The target is a bacterial protein of the TIGR04076 family. Its binding site is a helical stretch, mixing aromatic, aliphatic and charged side chains, with a loop on either side.

Target sequence: MAGGGNVSDLVKITVLKKMVMDDIVETYAEKPIPVCNKFEEGAVFITDGRKVPEGFCTWAWADIFKDIIFVRNHMECIGTKGKKTQVASCTDGFRPVVFLIEPYEG

Starting minibinder, 81 residues: NGYRLDPNGDLEVIGGSVYHIAPDRMTFSLRLQVKKSKEQLVQRVLDFLSDLGVDLKLTRRSEDADWIYKDIFAETEIALN

Backbone model:
């Protein structure tokens, strides 16, 4: 699709930030909810998008799958600086994790 | 978050949702917009994604003055380990 034969099909996923929505947890959660324990901030995963990397949460994977495949295929990312990277999150409404998704030139 | 799927901006991803239905399976949907004169570009997206093993089915079509909107749905495996 990208028109040339030289581009990498790899993506780097970086865990940018773990969050807890304290007010939402206090109001609606059945019990206290700590930040996500499935990732460490700064963790890096290299993938071609075909398999979930070792240690990557499958829920988060599903949530960001479209972002992985479009970044892998070098599509222009609308709304980001430089247009080559995307910022995406899992859909956990209490404790979302935010990822940076970018082409990887191994 | 959106993606431009052609260099002229005539085809873009403008939305989507994901549904994790099992540890190794998910469904997802995408919303596309395409210029009315360029509707054939949508097939290129479907062909492009089939190389990744994702088979997207067109489930809805609507339009306004300039754009056709299509919703695409897929169920696919999430290969583990």

Each step tests a variant of the running best. All structures and effects described here come from computation, and none was measured in an experiment.

The first step, L30Q's position included, combines L30->Q + D51->P + N81->V and is predicted to impair binding. The variant cannot be placed reliably, so its contacts are unknown. The binder's strand residue L30 lies against target K66 and F70, where a polar side chain may fit poorly, and proline at 51 could disturb the binder's first helix.

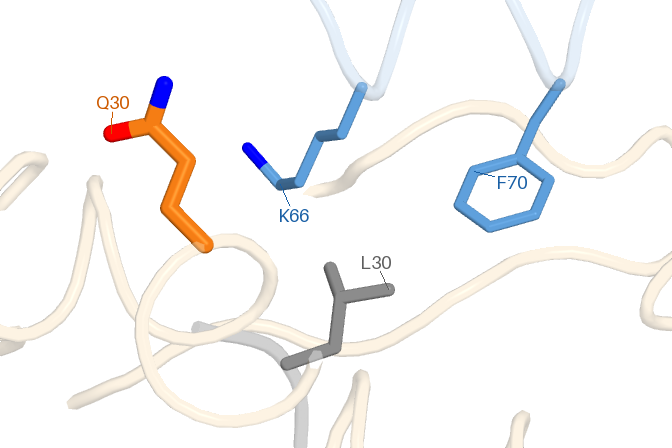
L30->Q near target K66 and F70, with the variant laid onto the earlier pose, the old side chain gray, the new one orange and target residues blue. In every panel, a dashed line is a polar contact in that particular model; the description keeps to bonds found in a majority of the models.

Y3->S + M26->R + F48->R is also predicted to impair binding, again without a reliable placement. The original residues cover target side chains including F70, F65 and N73, respectively. Swapping these largely nonpolar groups for a serine and two charges plausibly undermines that packing.

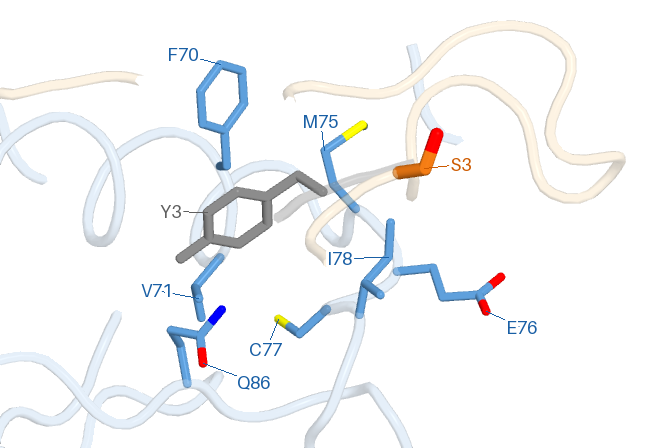
Y3->S, laid onto the earlier pose, near target F70, M75, C77 and Q86.

With G2->W + L52->Y + A79->I, predicted binding stays about the same. Tryptophan leans on target I78, and tyrosine adds hydrogen bonds to target R72 and N73. Binder position 79, however, loses its backbone hydrogen bond to target V52, so gains and losses may cancel.

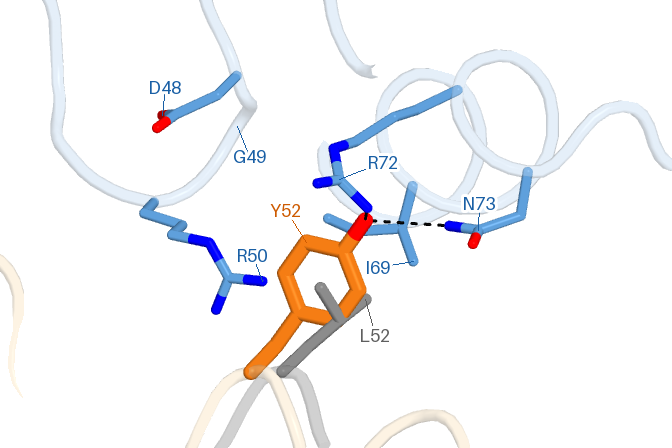
L52->Y beside target R50, I69, R72 and N73.

V18->G, in the binder's first strand, is predicted to improve binding greatly and becomes the running best. Valine rests against target A62, whereas glycine only grazes A62 and D63. Removing the side chain may let the strand settle better against the target helix. Consistent with that, binder N1 gains a hydrogen bond to target D67, and binder T76 reaches target F65.

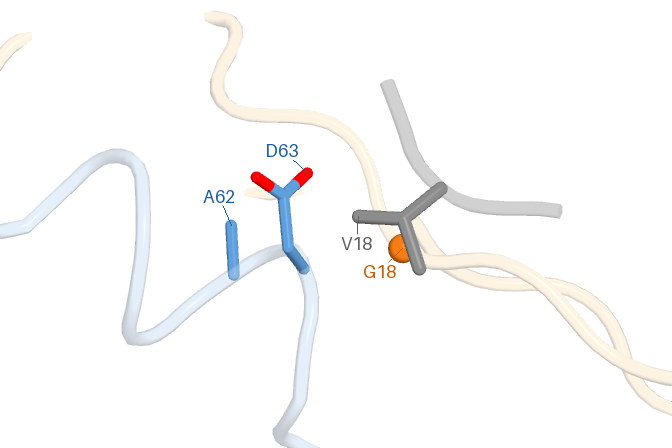
V18->G opposite target A62 and D63.

G2->H makes little difference to predicted binding. This loop position keeps its backbone hydrogen bond to target I78, and histidine adds packing there without evident benefit.

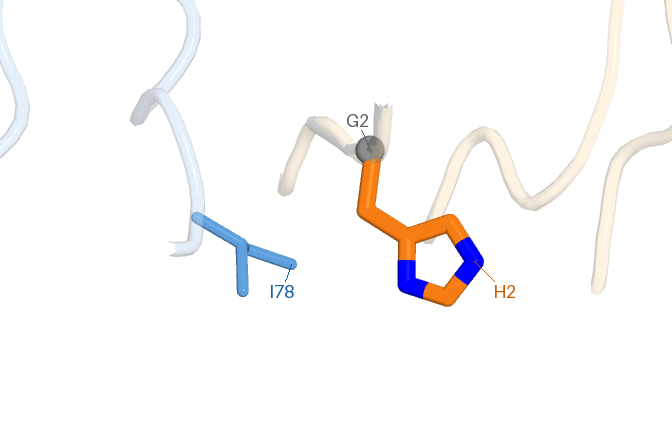
G2->H next to target I78.

Next, H20->F + I78->S is predicted to impair binding. On the first strand, phenylalanine meets target T58, W61 and A62 but cannot reproduce histidine's hydrogen bond to T58. Serine in the binder's tail also gives up isoleucine's contact with target T58. Either loss could matter.

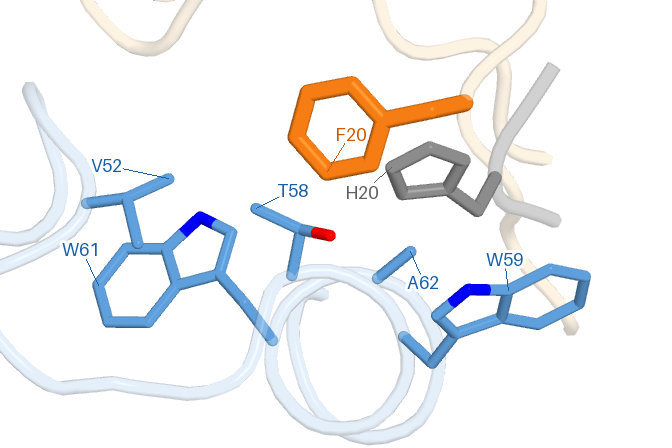
H20->F among target T58, W59, W61 and A62.

The pair R4->M + L80->H is predicted to impair binding. Binder R4 holds target E76 through a salt bridge and a backbone hydrogen bond, and methionine keeps neither. At the other end of the chain, histidine only brushes target V52, where leucine sat snugly.

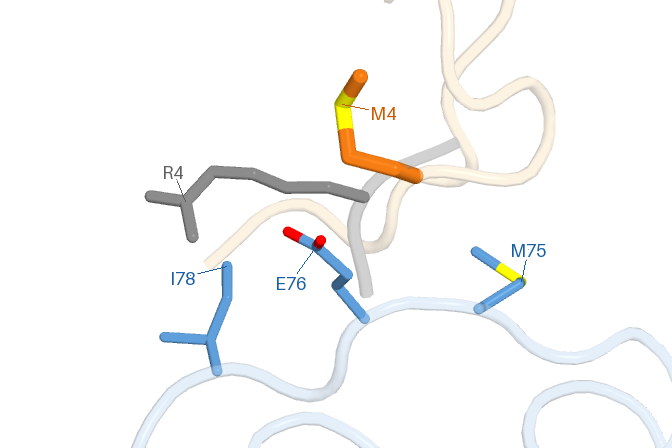
R4->M near target M75, E76 and I78.

Y3->V + G16->E + N81->T is predicted to impair binding severely. The tyrosine in the binder's opening loop spans target D67, F70, M75, C77 and Q86, while valine reaches only F70. Glutamate gains contact with target K66, and threonine finds no lasting partner. The lost ring is a likely cause, though this step does not isolate it.

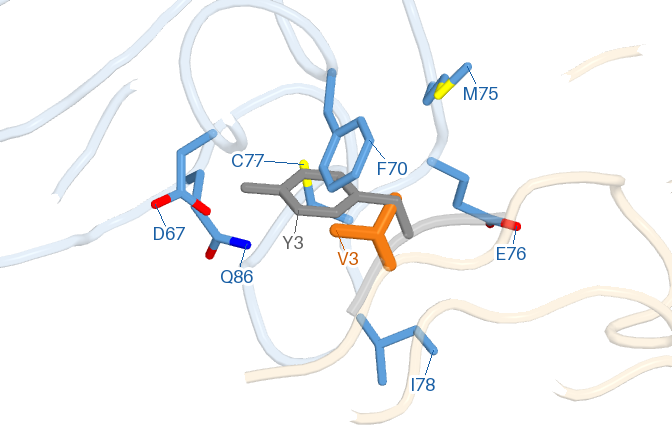
Y3->V amid target D67, F70, M75, C77 and Q86.

For N1->Q + L30->T + N81->I, the prediction is impaired binding. Glutamine trades a hydrogen bond with target D67 for one with Q86. Threonine still meets target F70, but brings a hydroxyl to a nonpolar contact. Isoleucine reaches target E54 while the neighboring binder residues A79 and L80 let go of target V52.

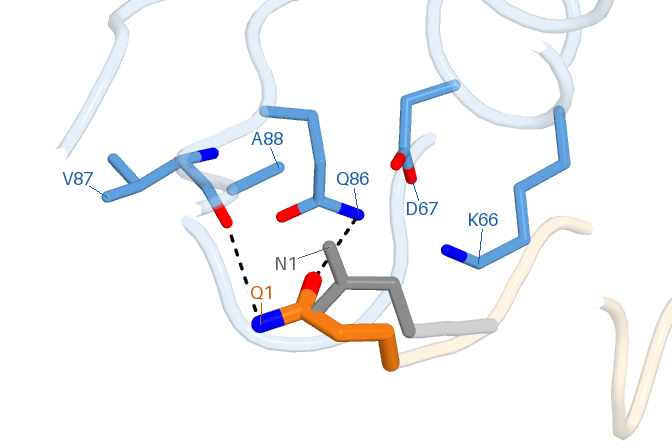
N1->Q near target D67, Q86 and V87.

On its own, L52->D is predicted to impair binding. This helix leucine lies against target R50, I69 and R72. Aspartate forms salt bridges with both arginines but leaves I69, and binder D51 loses its own bridge to target R50. Nonpolar coverage seems worth more here than another charge.

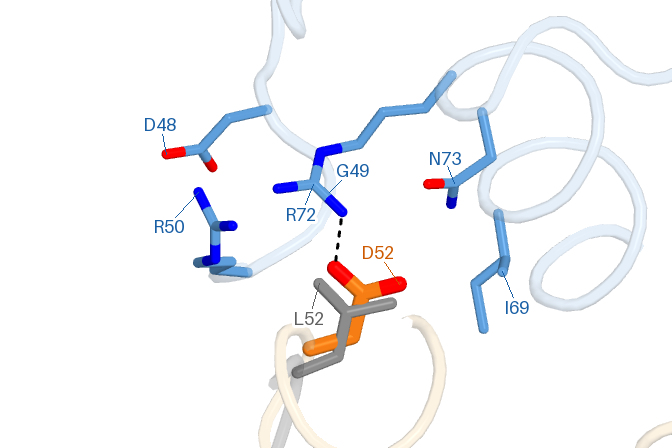
L52->D facing target R50, I69 and R72.

Y19->W + T76->E leaves predicted binding essentially unchanged. Either aromatic residue at strand position 19 only skims target A62. Glutamate drops threonine's contact with target F65, perhaps offset by binder L49 meeting target I69.

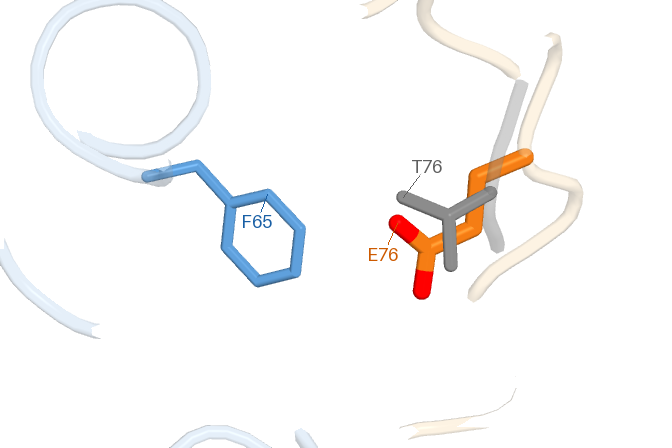
Binder T76->E beside target F65.

The single edit Y3->T is predicted to impair binding sharply. Threonine retains target F70 and M75 but loses D67, C77 and Q86, and nearby binder N1 loses its contacts too. This suggests that the large ring both fills the patch and positions the start of the chain.

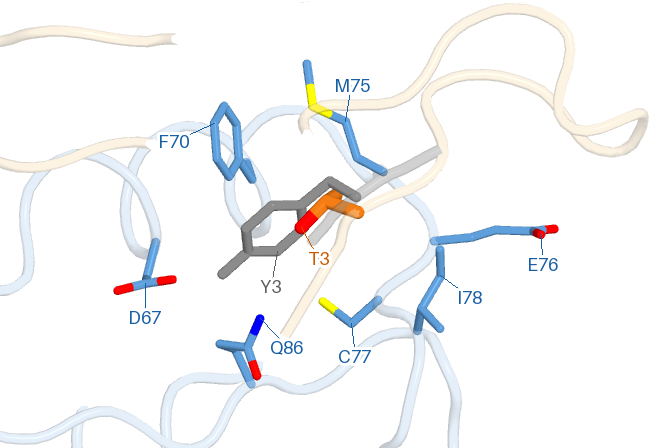
Y3->T amid target D67, F70, M75, C77 and Q86.

Y19->R + L30->V is predicted to improve binding, and both edits join the running best. Arginine remains at the fringe of target A62, and valine keeps the contact with target F70. Elsewhere, binder V13, V45 and L49 gain contacts with target M75, F70 and I69, respectively. A smaller nonpolar residue at 30 may let these neighbors close in, although neither edit can take sole credit.

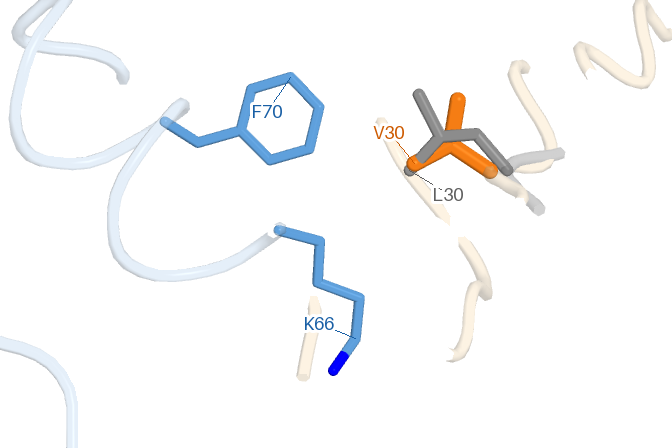
L30->V next to target K66 and F70.

Predicted binding holds steady with N1->Y. Tyrosine stays against target Q86 but gives up hydrogen bonds to target D67 and the V87 backbone, suggesting that these are dispensable.

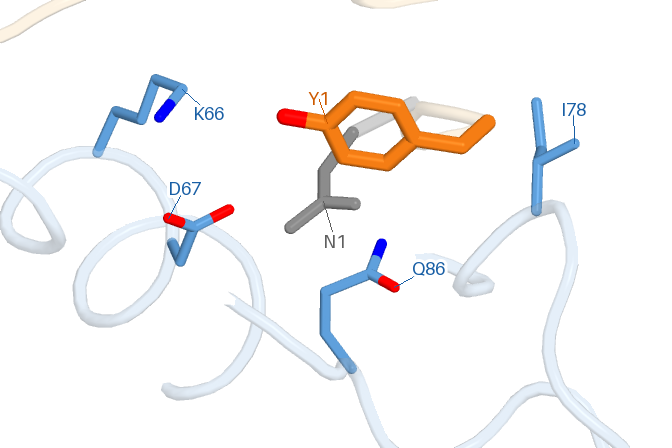
N1->Y near target D67, I78 and Q86, with the old binder laid onto the new pose.

N1->H + L80->N likewise has no clear effect on predicted binding. Histidine keeps target Q86 and V87 while losing D67, and asparagine loosens the tail's contact with target V52. A new hydrogen bond from binder Y3 to target Q86 may compensate.

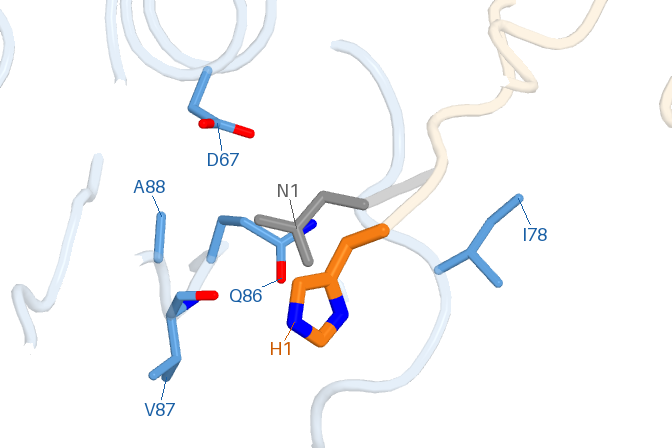
N1->H near target D67, Q86 and V87.

Together, Y3->F + H20->Q + F48->M are predicted to improve binding and are carried forward. Phenylalanine loses the hydrogen bond to target D67 but keeps the ring's packing and adds target V71. Glutamine preserves the hydrogen bond to target T58 and adds one to the W59 backbone. Flexible methionine, on the binder's helix, retains target N73 and M75 and also reaches F70. Any of these could contribute.

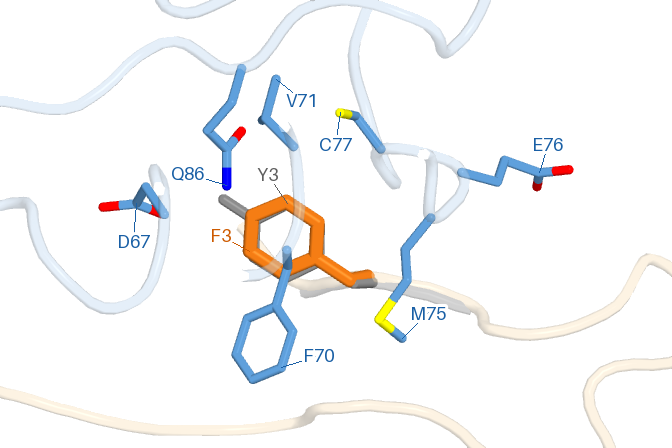
Y3->F among target D67, F70, V71, M75, C77 and Q86.

After T76->K + L80->V, predicted binding is much the same. Lysine maintains the contact with target F65, probably through its hydrocarbon stem, while valine sits more loosely by target V52 than leucine does.

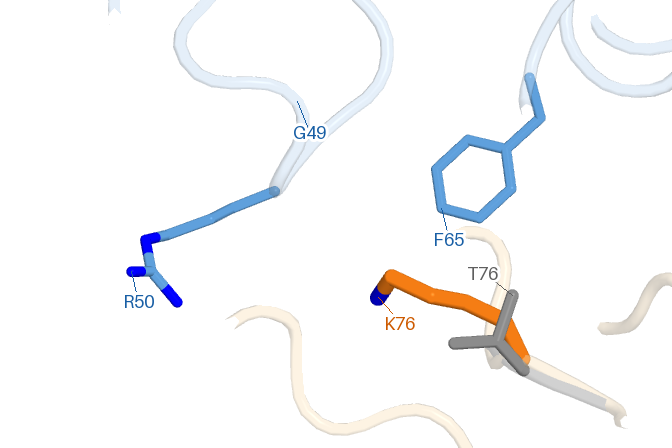
T76->K near target G49, R50 and F65.

R4->S + L52->E is predicted to impair binding. Serine keeps the backbone hydrogen bond to target E76 but loses the salt bridge. Glutamate pairs with target R50 and R72 and still touches I69, yet loses F65. As with aspartate, new salt bridges come with a worse result, though here the edit at 4 may share the blame.

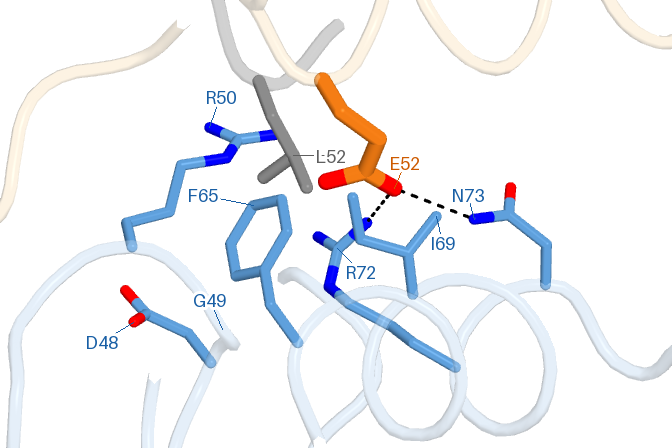
L52->E facing target R50, F65, I69, R72 and N73.

E12->I is predicted to be roughly neutral for binding. This strand position largely withdraws from target I78, while binder N1 rearranges its contacts around target Q86 and V87. A more hydrophobic residue brings no apparent advantage.

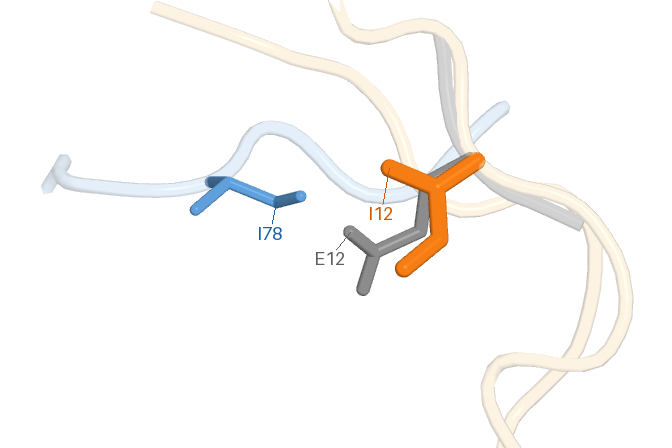
E12->I beside target I78.

The best design overall carries V18->G + Y19->R + L30->V + Y3->F + H20->Q + F48->M. It has a confidently modelled interface and is predicted to bind far better than the start.

Final sequence: NGFRLDPNGDLEVIGGSGRQIAPDRMTFSVRLQVKKSKEQLVQRVLDMLSDLGVDLKLTRRSEDADWIYKDIFAETEIALN

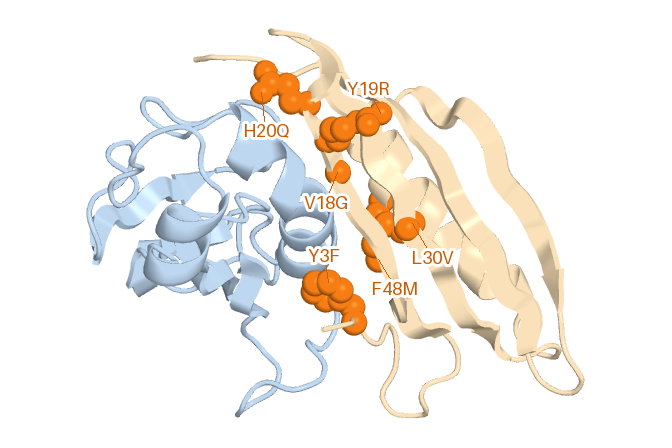
The final complex, with the target pale blue, the binder pale orange and side chains that differ from the start as orange spheres.

For this target, the predictions favor an aromatic ring at binder position 3, covering the patch around target F70, M75 and C77, and glycine at binder position 18, opposite target A62. They also favor a sizable uncharged residue such as leucine at binder position 52, against target I69. Single edits support each of these choices.

Combined edits point more tentatively to valine at binder position 30 and methionine at 48 around target F70, a hydrogen-bonding side chain at 20 for target T58, and arginine at 4 for target E76. Binder positions 1, 2, 12 and 76 tolerate some variety. The predictions argue against small side chains at 3, valine's bulk at 18 and acidic residues at 52, even with target arginines close by.